# Nanobody variants against hypoxic response protein 1

The target is hypoxic response protein 1 from Alphaproteobacteria, possibly a single domain of it. Its site is a helical surface with adjoining loops, mixing charged side chains with small nonpolar patches.

Target sequence: MKVKDVMHKGTTCVEPSTPVREIAKRMRDSDVGAIPVKADSQLVGIVTDRDITCRALADSGNLAKMTAKDVMTKDVICCSPDDDIQVVIETMEAKRIRRLPVTDSHKTMIGILSLGDISHKVSNKLSGEMLRAVSGHHVQ

Starting nanobody: DVQLQESGGGLVQAGGSLRLSCAASGSLLDMILVGWWRQAPGKEREFVARISDEGDIRLADSVKGRFTISIDSAENTLALQMNRLKPEDTAVYYCFALLGRSYWGQGTQVTVSS

Computed backbone of the complex, before any changes:
């Protein structure tokens, strides 16, 4: 099973100049906790609800002037459409993340993959081992 | 681009041991994730073991207690020590690294005879 078989295609992105308030509205309206930031067709960052809380609200006097560029996480962990889902599961578990942008070899945004997308598509037997990988952090 | 090259595969009797090694063109300590996957004939590629950039180790249940994964930072190599090998461990073993994108080695054959 490949990432491309499970992912949501054509996810909405914002630009570095997009105001934080607009990003928050999109998060609420789309019920998502993270929105990718794209410049010149390339993924340049991601804004999470934690980024907004910790980086925008701490500087409340300037909230109206803040943009995605000001709060985004620049070191975005991504996956390829041709990656095996088990690679993504290990990445999500190791880095404690629930959503991964899917990009091609030129960093063009193709889609997004969530833990929820994986759980809906995983078979019963295969899911037993994969669920242990995603949920079993105490197995150490 | 990261180049990965596996070595140490071969033919071994059941119950025996092998040590796989993977050399990388970039520093392994800078990778988000490094590890080993394997593929037996007619099967999908499956997870074996990995180390995160924070040093967390996870092994597949089928190899737990038998396989050990480690990084030699001085040599910049990723190792897989495989003990008490079984015929079911016969596969091509692939070195894997994640740094912005995923990278795979060419694979090394491990054959465990009964």
């Amino acid at each position: 099973m490949k990432v491309k078989d499970v992912m949501h295609k054509g996810t909405t992105c914002v630009e570095p100049s997009t105001p934080v308030r607009e990003i928050a509205k999109r998060m609420r309206d789309s019920d998502v906790g993270a929105i990718p930031v794209k410049a010149d067709s390339q993924l340049v960052g991601i804004v999470t609800d934690r980024d907004i809380t910790c980086r925008a609200l701490a500087d409340s006097g300037n909230l109206a002037k803040m943009t995605a560029k000001d709060v985004m996480t620049k070191d975005v962990i991504c996956c390829s459409p041709d990656d095996d889902i088990q690679v993504v599961i290990e990445t999500m578990e190791a880095k404690r993340i629930r959503r991964l942008p899917v990009t091609d070899s030129h960093k063009t945004m193709i889609g997004i993959l969530s833990l929820g997308d994986i759980s809906h598509k995983v078979s019963n037997k295969l899911s037993g081992e994969m669920l242990r990988a995603v949920s079993g952090h105490h197995v150490q | 681009d990261v180049q990965l090259q596996e070595s140490g595969g071969g033919l071994v009797q059941a119950g025996g041991s092998l040590r796989l090694s993977c050399a990388a063109s970039g520093s392994l300590l800078d990778m988000i994730l490094v590890g080993w996957w394997r593929q037996a004939p007619g099967k999908e590629r499956e997870f074996v073991a990995r180390i995160s950039d924070e040093g967390d180790i996870r092994l597949a249940d089928s190899v737990k207690g038998r396989f050990t994964i480690s990084i030699d930072s001085a040599e910049n190599t990723l190792a897989l020590q495989m003990n008490r090998l079984k015929p079911e461990d016969t596969a091509v073993y692939y070195c894997f690294a994640l740094l912005g994108r995923s990278y795979w080695g060419q694979g090394t054959q491990v054959t465990v005879s009964s």

All structures and binding effects here are computed, and none has been tested experimentally. Numbering runs sequentially along each chain, without an antibody scheme.

Each variant makes replacements in the incumbent, the best binder so far. At the start, binder Trp37, Phe96 and Trp104 surround target Val87, while binder Arg50 and Arg58 face target Glu90.

## Variant 1

The replacements are p.Leu33Glu, p.Arg58Gly and p.Phe96Ser. Binder Leu33 (CDR1) rests against target Glu90, Arg58 (CDR2) forms a salt bridge with it, and Phe96 (CDR3) covers target Val87.

As I read the prediction, this is a large loss for binding. No reliable pose emerges. Removing a positive charge and adding a negative one beside the glutamate plausibly turns attraction into repulsion.

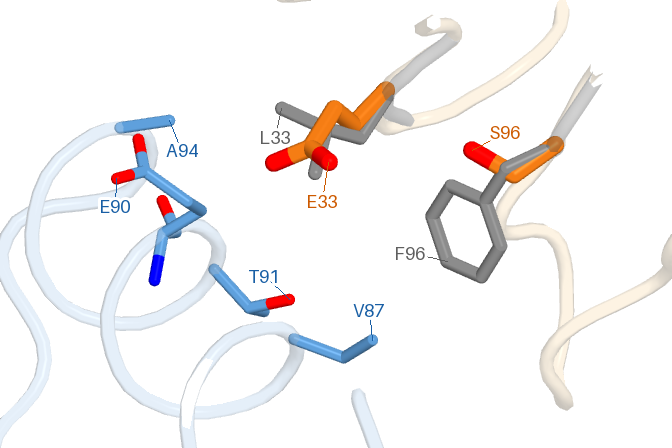
Replacements p.Leu33Glu and p.Phe96Ser are overlaid on the earlier pose near target Val87 and Glu90, with old side chains gray, new ones orange and target residues blue. Dashes in these pictures mark polar contacts in a single prediction; the description keeps to bonds found in a majority of the models.

## Variant 2

This variant combines p.Ile32Leu, p.Arg50Lys and p.Phe96Ile. Binder Ile32 touches target Ile77 and Lys95, Arg50 pairs with target Glu90 and Glu93, and Phe96 meets target Val87.

Benchmarked against the incumbent, it ranks lower for predicted binding. Its placement is uncertain. Charge and nonpolar character are conserved, so side-chain shape probably matters.

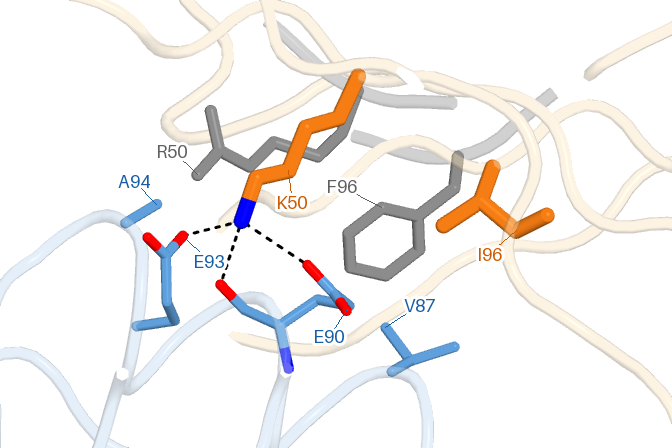
Replacements p.Arg50Lys and p.Phe96Ile appear with target Val87, Glu90 and Glu93.

## Variant 3

Next come p.Ile32Val, p.Asp53Asn and p.Glu54Asp. Around target Lys95, binder Ile32 packs, Asp53 makes a salt bridge and Glu54 has only glancing contact.

The predicted effect on binding is a large improvement, and this becomes the incumbent. Binder Val32 keeps the packing, Asn53 hydrogen-bonds to the lysine and Asp54 takes over the salt bridge. The shorter acid may position its charge better, though no replacement is isolated.

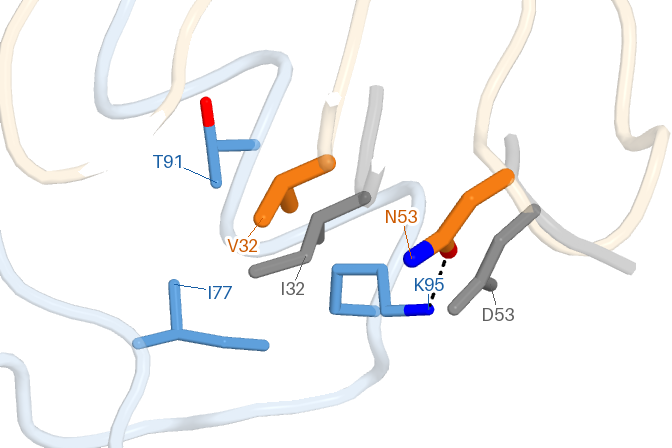
Replacements p.Ile32Val and p.Asp53Asn appear with target Ile77 and Lys95.

## Variant 4

The binder receives p.Leu33Tyr, p.Arg50Gln and p.Leu98Tyr. Both leucines lie against target Thr91, and binder Arg50 pairs with target Glu90.

Incorporating these is expected to reduce affinity sharply. The complex is poorly defined, perhaps because a salt bridge is removed while larger rings crowd the helix.

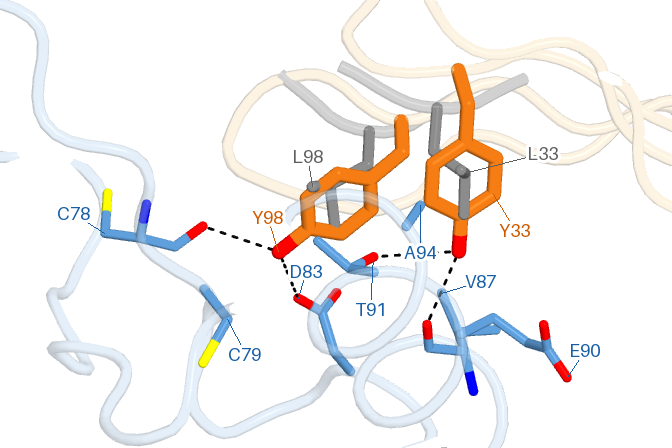
Replacements p.Leu98Tyr and p.Leu33Tyr appear with target Cys78, Glu90 and Thr91.

## Variant 5

Here p.Leu33Tyr joins p.Leu98Asp and p.Arg101His. The leucines contact target Thr91, while binder Arg101 grazes target Ser80 and Asp83.

This sequence is predicted to bind much more loosely. It finds no dependable pose. Both CDR2 arginines of the salt bridges remain, so lost leucine packing or an added acid near an acidic surface may be responsible.

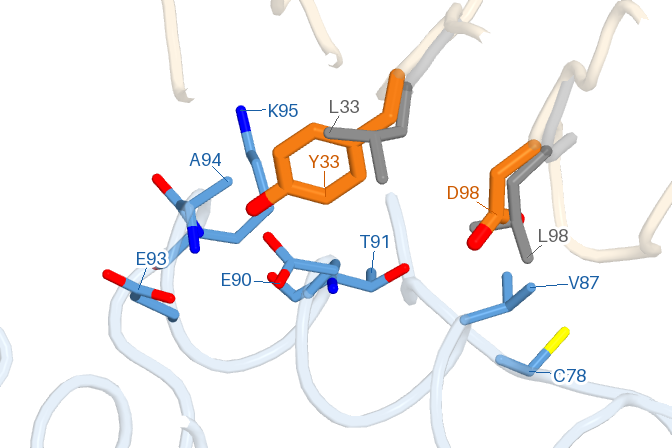
Replacements p.Leu33Tyr and p.Leu98Asp are overlaid on the earlier pose near target Glu90 and Thr91.

## Variant 6

The replacements are p.Arg50Lys, p.Arg58Gly and p.Gly100Leu. Both arginines bridge to target Glu90, and binder Gly100 skims the target's Cys78–Ser80 loop.

I read this as a large predicted loss for binding. The pose is unresolved. One lysine probably cannot stand in for two arginines, whose broad tips suit pairing with carboxylates.

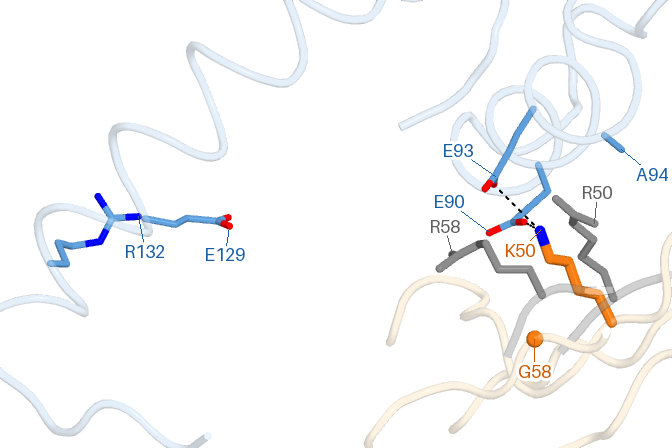
Replacements p.Arg50Lys and p.Arg58Gly appear with target Glu90 and Glu93.

## Variant 7

CDR3 takes p.Leu98Lys, p.Gly100Arg and p.Arg101Gly. Binder Leu98 sits on target Thr91, and the other two lightly touch target Ser80.

Against the incumbent, it ranks about equally for predicted binding and is not kept. Binder Lys98 bonds to the target's Cys78 backbone and Asp83, while binder Arg100 spreads over target Cys78–Ser80 and Thr103–Ser105. The cost of desolvating flexible, charged side chains may cancel these additions.

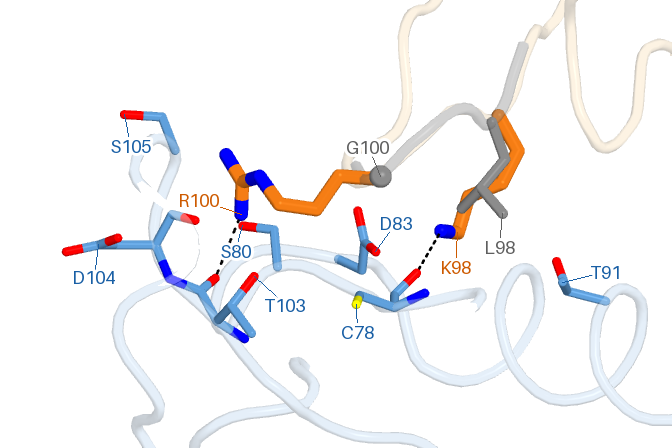
Replacements p.Gly100Arg and p.Leu98Lys appear with target Cys78, Ser80, Asp83 and Asp104.

## Variant 8

This variant pairs p.Leu33Asn with p.Arg58Asn. The leucine contacts target Glu90 and Thr91, and the arginine bridges to target Glu90 and Glu93.

The computed effect on binding is a large reduction. No clear pose forms. Asparagine likely supplies neither leucine's nonpolar surface nor arginine's reach and charge.

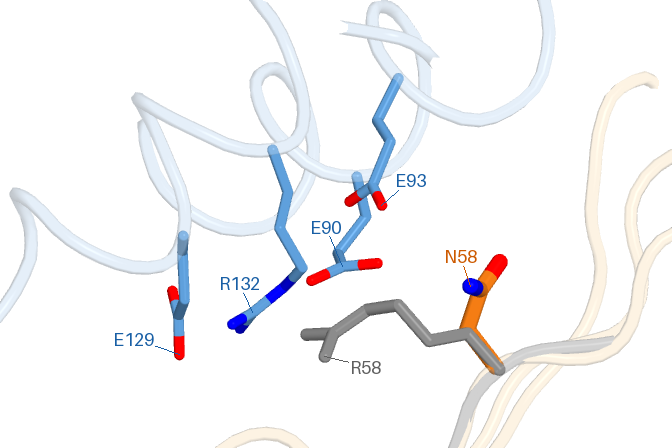
Replacement p.Arg58Asn is overlaid on the earlier pose near target Glu90 and Glu93.

## Variant 9

Next are p.Asn53Arg, p.Arg58Met and p.Ser102Thr. The outgoing residues make polar contacts with target Lys95, Glu90 and Asp83, respectively.

Incorporating them is predicted to cut affinity substantially. Docking is uncertain. Methionine cannot form a salt bridge, and the new arginine may repel target Lys95.

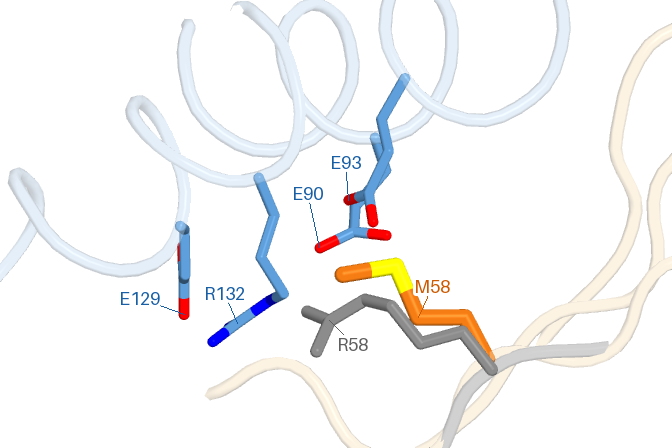
Replacement p.Arg58Met is overlaid on the earlier pose near target Glu90 and Glu93.

## Variant 10

The binder receives p.Asn53Trp, p.Asp56Asn and p.Gly100His. Its Asn53 hydrogen-bonds to target Lys95, Asp56 brushes target Ala94, and Gly100 skims the target's Cys78 loop.

The modelled sequence binds far more loosely. In a shifted pose, binder Trp53 lies on target Ala94 and Lys95, and binder His100 makes a backbone bond with target Cys78. Binder Asp54 loses its salt bridge, which may help outweigh these gains.

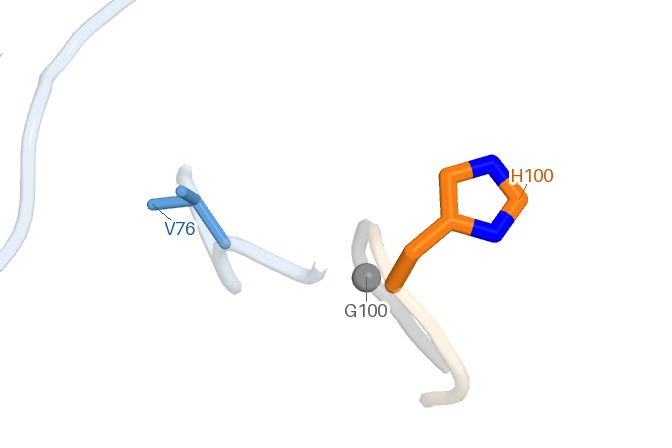
Replacement p.Gly100His appears near target Val76, with the old binder overlaid on the new pose.

## Variant 11

This variant pairs p.Asn53Gly with p.Leu98His. The asparagine hydrogen-bonds to target Lys95, and the leucine rests on target Thr91.

As I see it, this is a predicted gain for binding, and it becomes the incumbent. Binder Gly53 has no steady contact, but His98 retains target Thr91, adds target Cys79 and hydrogen-bonds to the target's Cys78 backbone. Combining packing with a polar anchor plausibly helps, although glycine's flexibility may contribute.

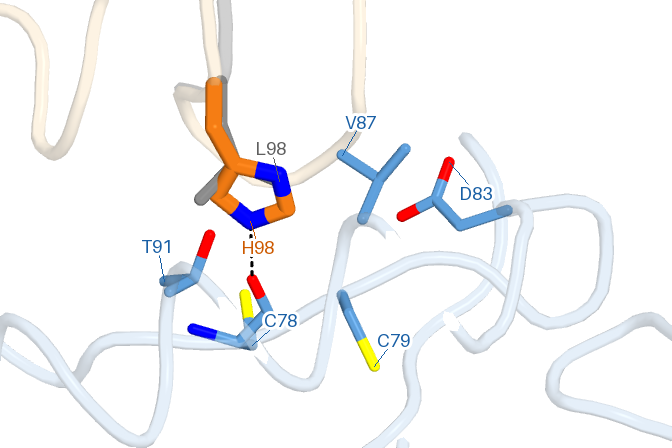
Replacement p.Leu98His appears with target Cys78, Cys79 and Thr91.

## Variant 12

The replacements are p.Val32Glu, p.Leu33His and p.Arg58Tyr. Binder Val32 touches target Ile77 and Lys95, Leu33 touches target Glu90 and Thr91, and Arg58 now bridges to target Glu90 and Glu129.

Benchmarked against the incumbent, it ranks far lower for predicted binding. No trustworthy pose results, possibly because nonpolar packing and charge pairing suffer together.

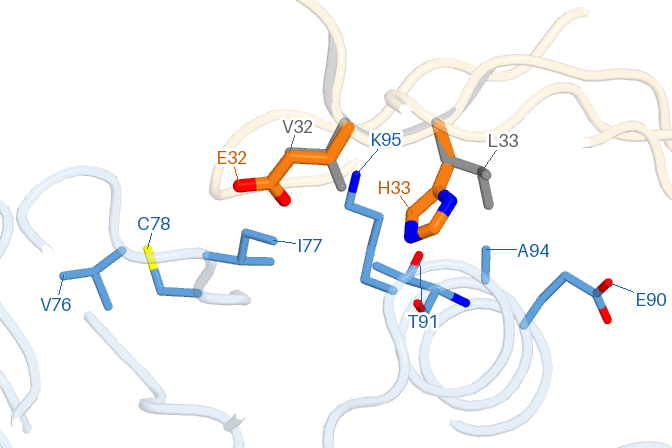
Replacements p.Leu33His and p.Val32Glu are overlaid on the earlier pose near target Ile77, Glu90 and Lys95.

## Variant 13

Next come p.Arg58Gln, p.His98Tyr and p.Gly100Trp. The arginine pairs with target Glu90 and Glu129, the histidine bonds to target Cys78, and the glycine grazes that loop.

The predicted effect on binding is a large reduction. Binder Tyr98 reproduces histidine's contacts and Trp100 reaches target Ser105 and Lys107, but binder Gln58 scarcely meets target Glu90. The missing salt bridges are the likeliest cause.

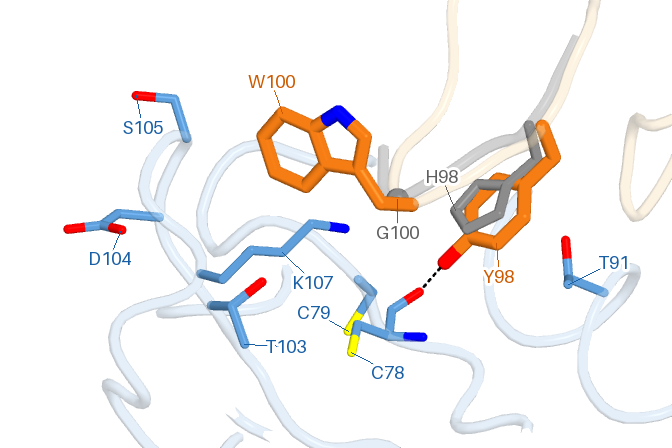
Replacements p.His98Tyr and p.Gly100Trp appear with target Cys78, Thr91, Ser105 and Lys107.

## Variant 14

This variant combines p.Leu33Ile, p.Arg50Gly and p.Arg58Tyr. All three outgoing residues converge on target Glu90.

Incorporating these is expected to lower affinity greatly. The binder has no settled placement, probably because the glutamate cluster loses both positive partners.

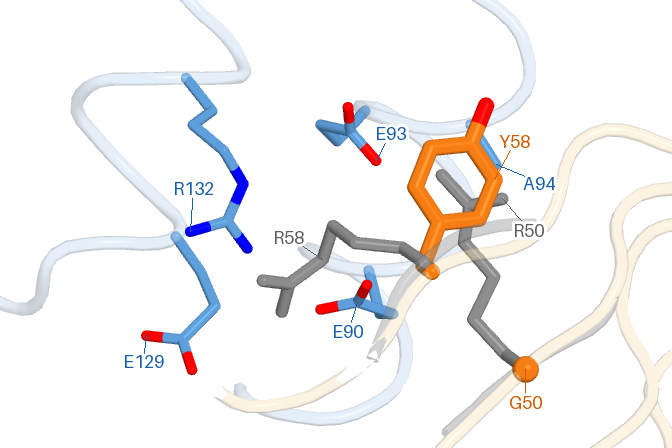
Replacements p.Arg58Tyr and p.Arg50Gly are overlaid on the earlier pose near target Glu90, Glu93 and Glu129.

## Variant 15

The binder receives p.Leu33Arg, p.Gly100Pro and p.Ser102Gly. Its Leu33 contacts target Glu90 and Thr91, Gly100 skims the target loop, and the Ser102 backbone bonds to target Asp83.

This sequence is predicted to bind much less tightly. Contacts cannot be assigned reliably. Arginine may fit the leucine's space poorly, or proline and glycine may reshape CDR3.

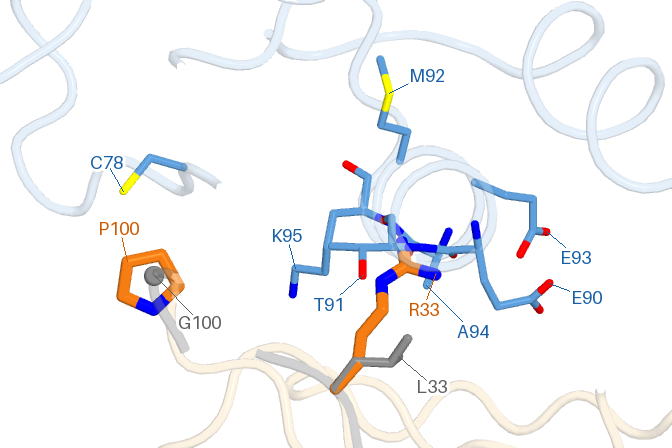
Replacements p.Leu33Arg and p.Gly100Pro are overlaid on the earlier pose near target Cys78, Glu90 and Thr91.

## Variant 16

The replacements are p.Val32Leu, p.Arg58Gln and p.Arg101Met. The valine meets target Ile77 and Lys95, binder Arg58 pairs with target glutamates, and binder Arg101 brushes target Asp83.

I take this as a large predicted loss for binding. The pose is ambiguous, and the lost charge at binder position 58 is again my main suspect.

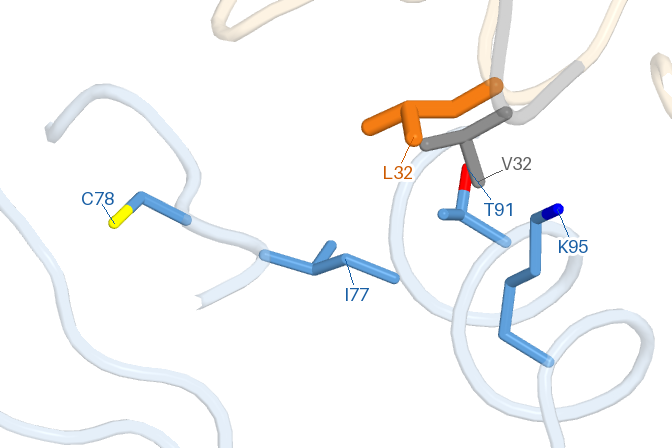
Replacement p.Val32Leu appears with target Ile77 and Lys95.

## Variant 17

Here p.Arg58Phe joins p.Gly100Met and p.Arg101Val. Binder Arg58 bridges to target Glu90 and Glu129, while the other two hardly reach the target loop.

Against the incumbent, it ranks far lower for computed binding. No convincing pose appears, and nonpolar bulk seems a poor substitute for charge pairing.

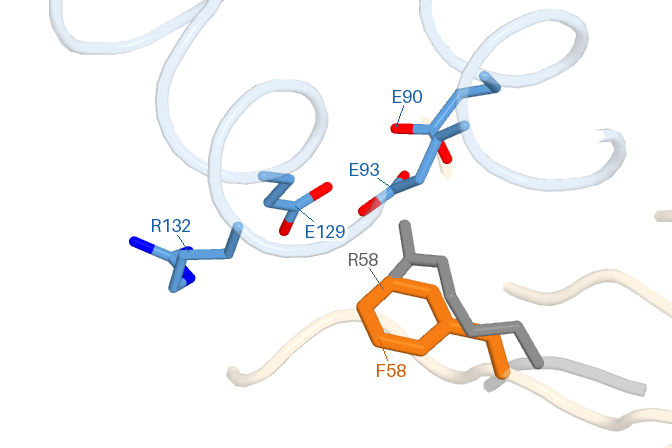
Replacement p.Arg58Phe appears with target Glu90, Glu129 and Arg132.

## What the target wants

The best design is variant 11, predicted to bind far better than the start, with a moderately confident interface. It carries p.Ile32Val, p.Asp53Gly, p.Glu54Asp and p.Leu98His.

Final nanobody: DVQLQESGGGLVQAGGSLRLSCAASGSLLDMVLVGWWRQAPGKEREFVARISGDGDIRLADSVKGRFTISIDSAENTLALQMNRLKPEDTAVYYCFAHLGRSYWGQGTQVTVSS

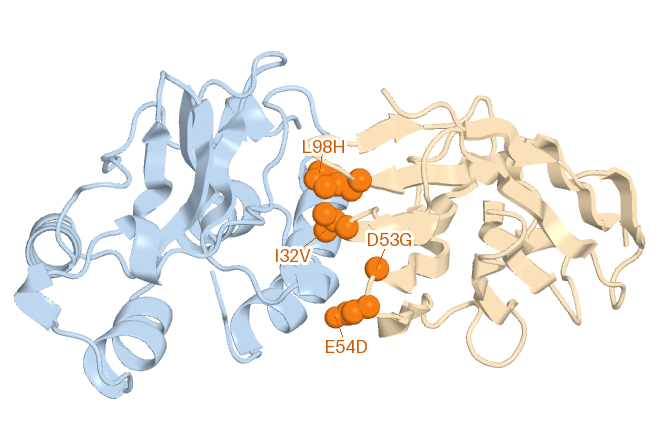
The final complex shows the target in pale blue and the binder in pale orange, with side chains changed from the start as orange spheres.

The predictions favor arginines at binder positions 50 and 58, facing target Glu90, Glu93 and Glu129. They also favor modest nonpolar side chains in CDR1, namely Val32 and Leu33, and a residue at binder position 98, such as histidine, that both packs and hydrogen-bonds to the target loop. Binder Trp37, Phe96 and Trp104 keep an aromatic cover over target Val87, and the binder's Ser102 backbone holds target Asp83.

Replacements of binder Leu33, Arg50 or Arg58 look best avoided: every variant containing one ranks lower, although none is tested alone. Extra bulk at binder position 100 never accompanies a predicted gain, even when it adds contacts.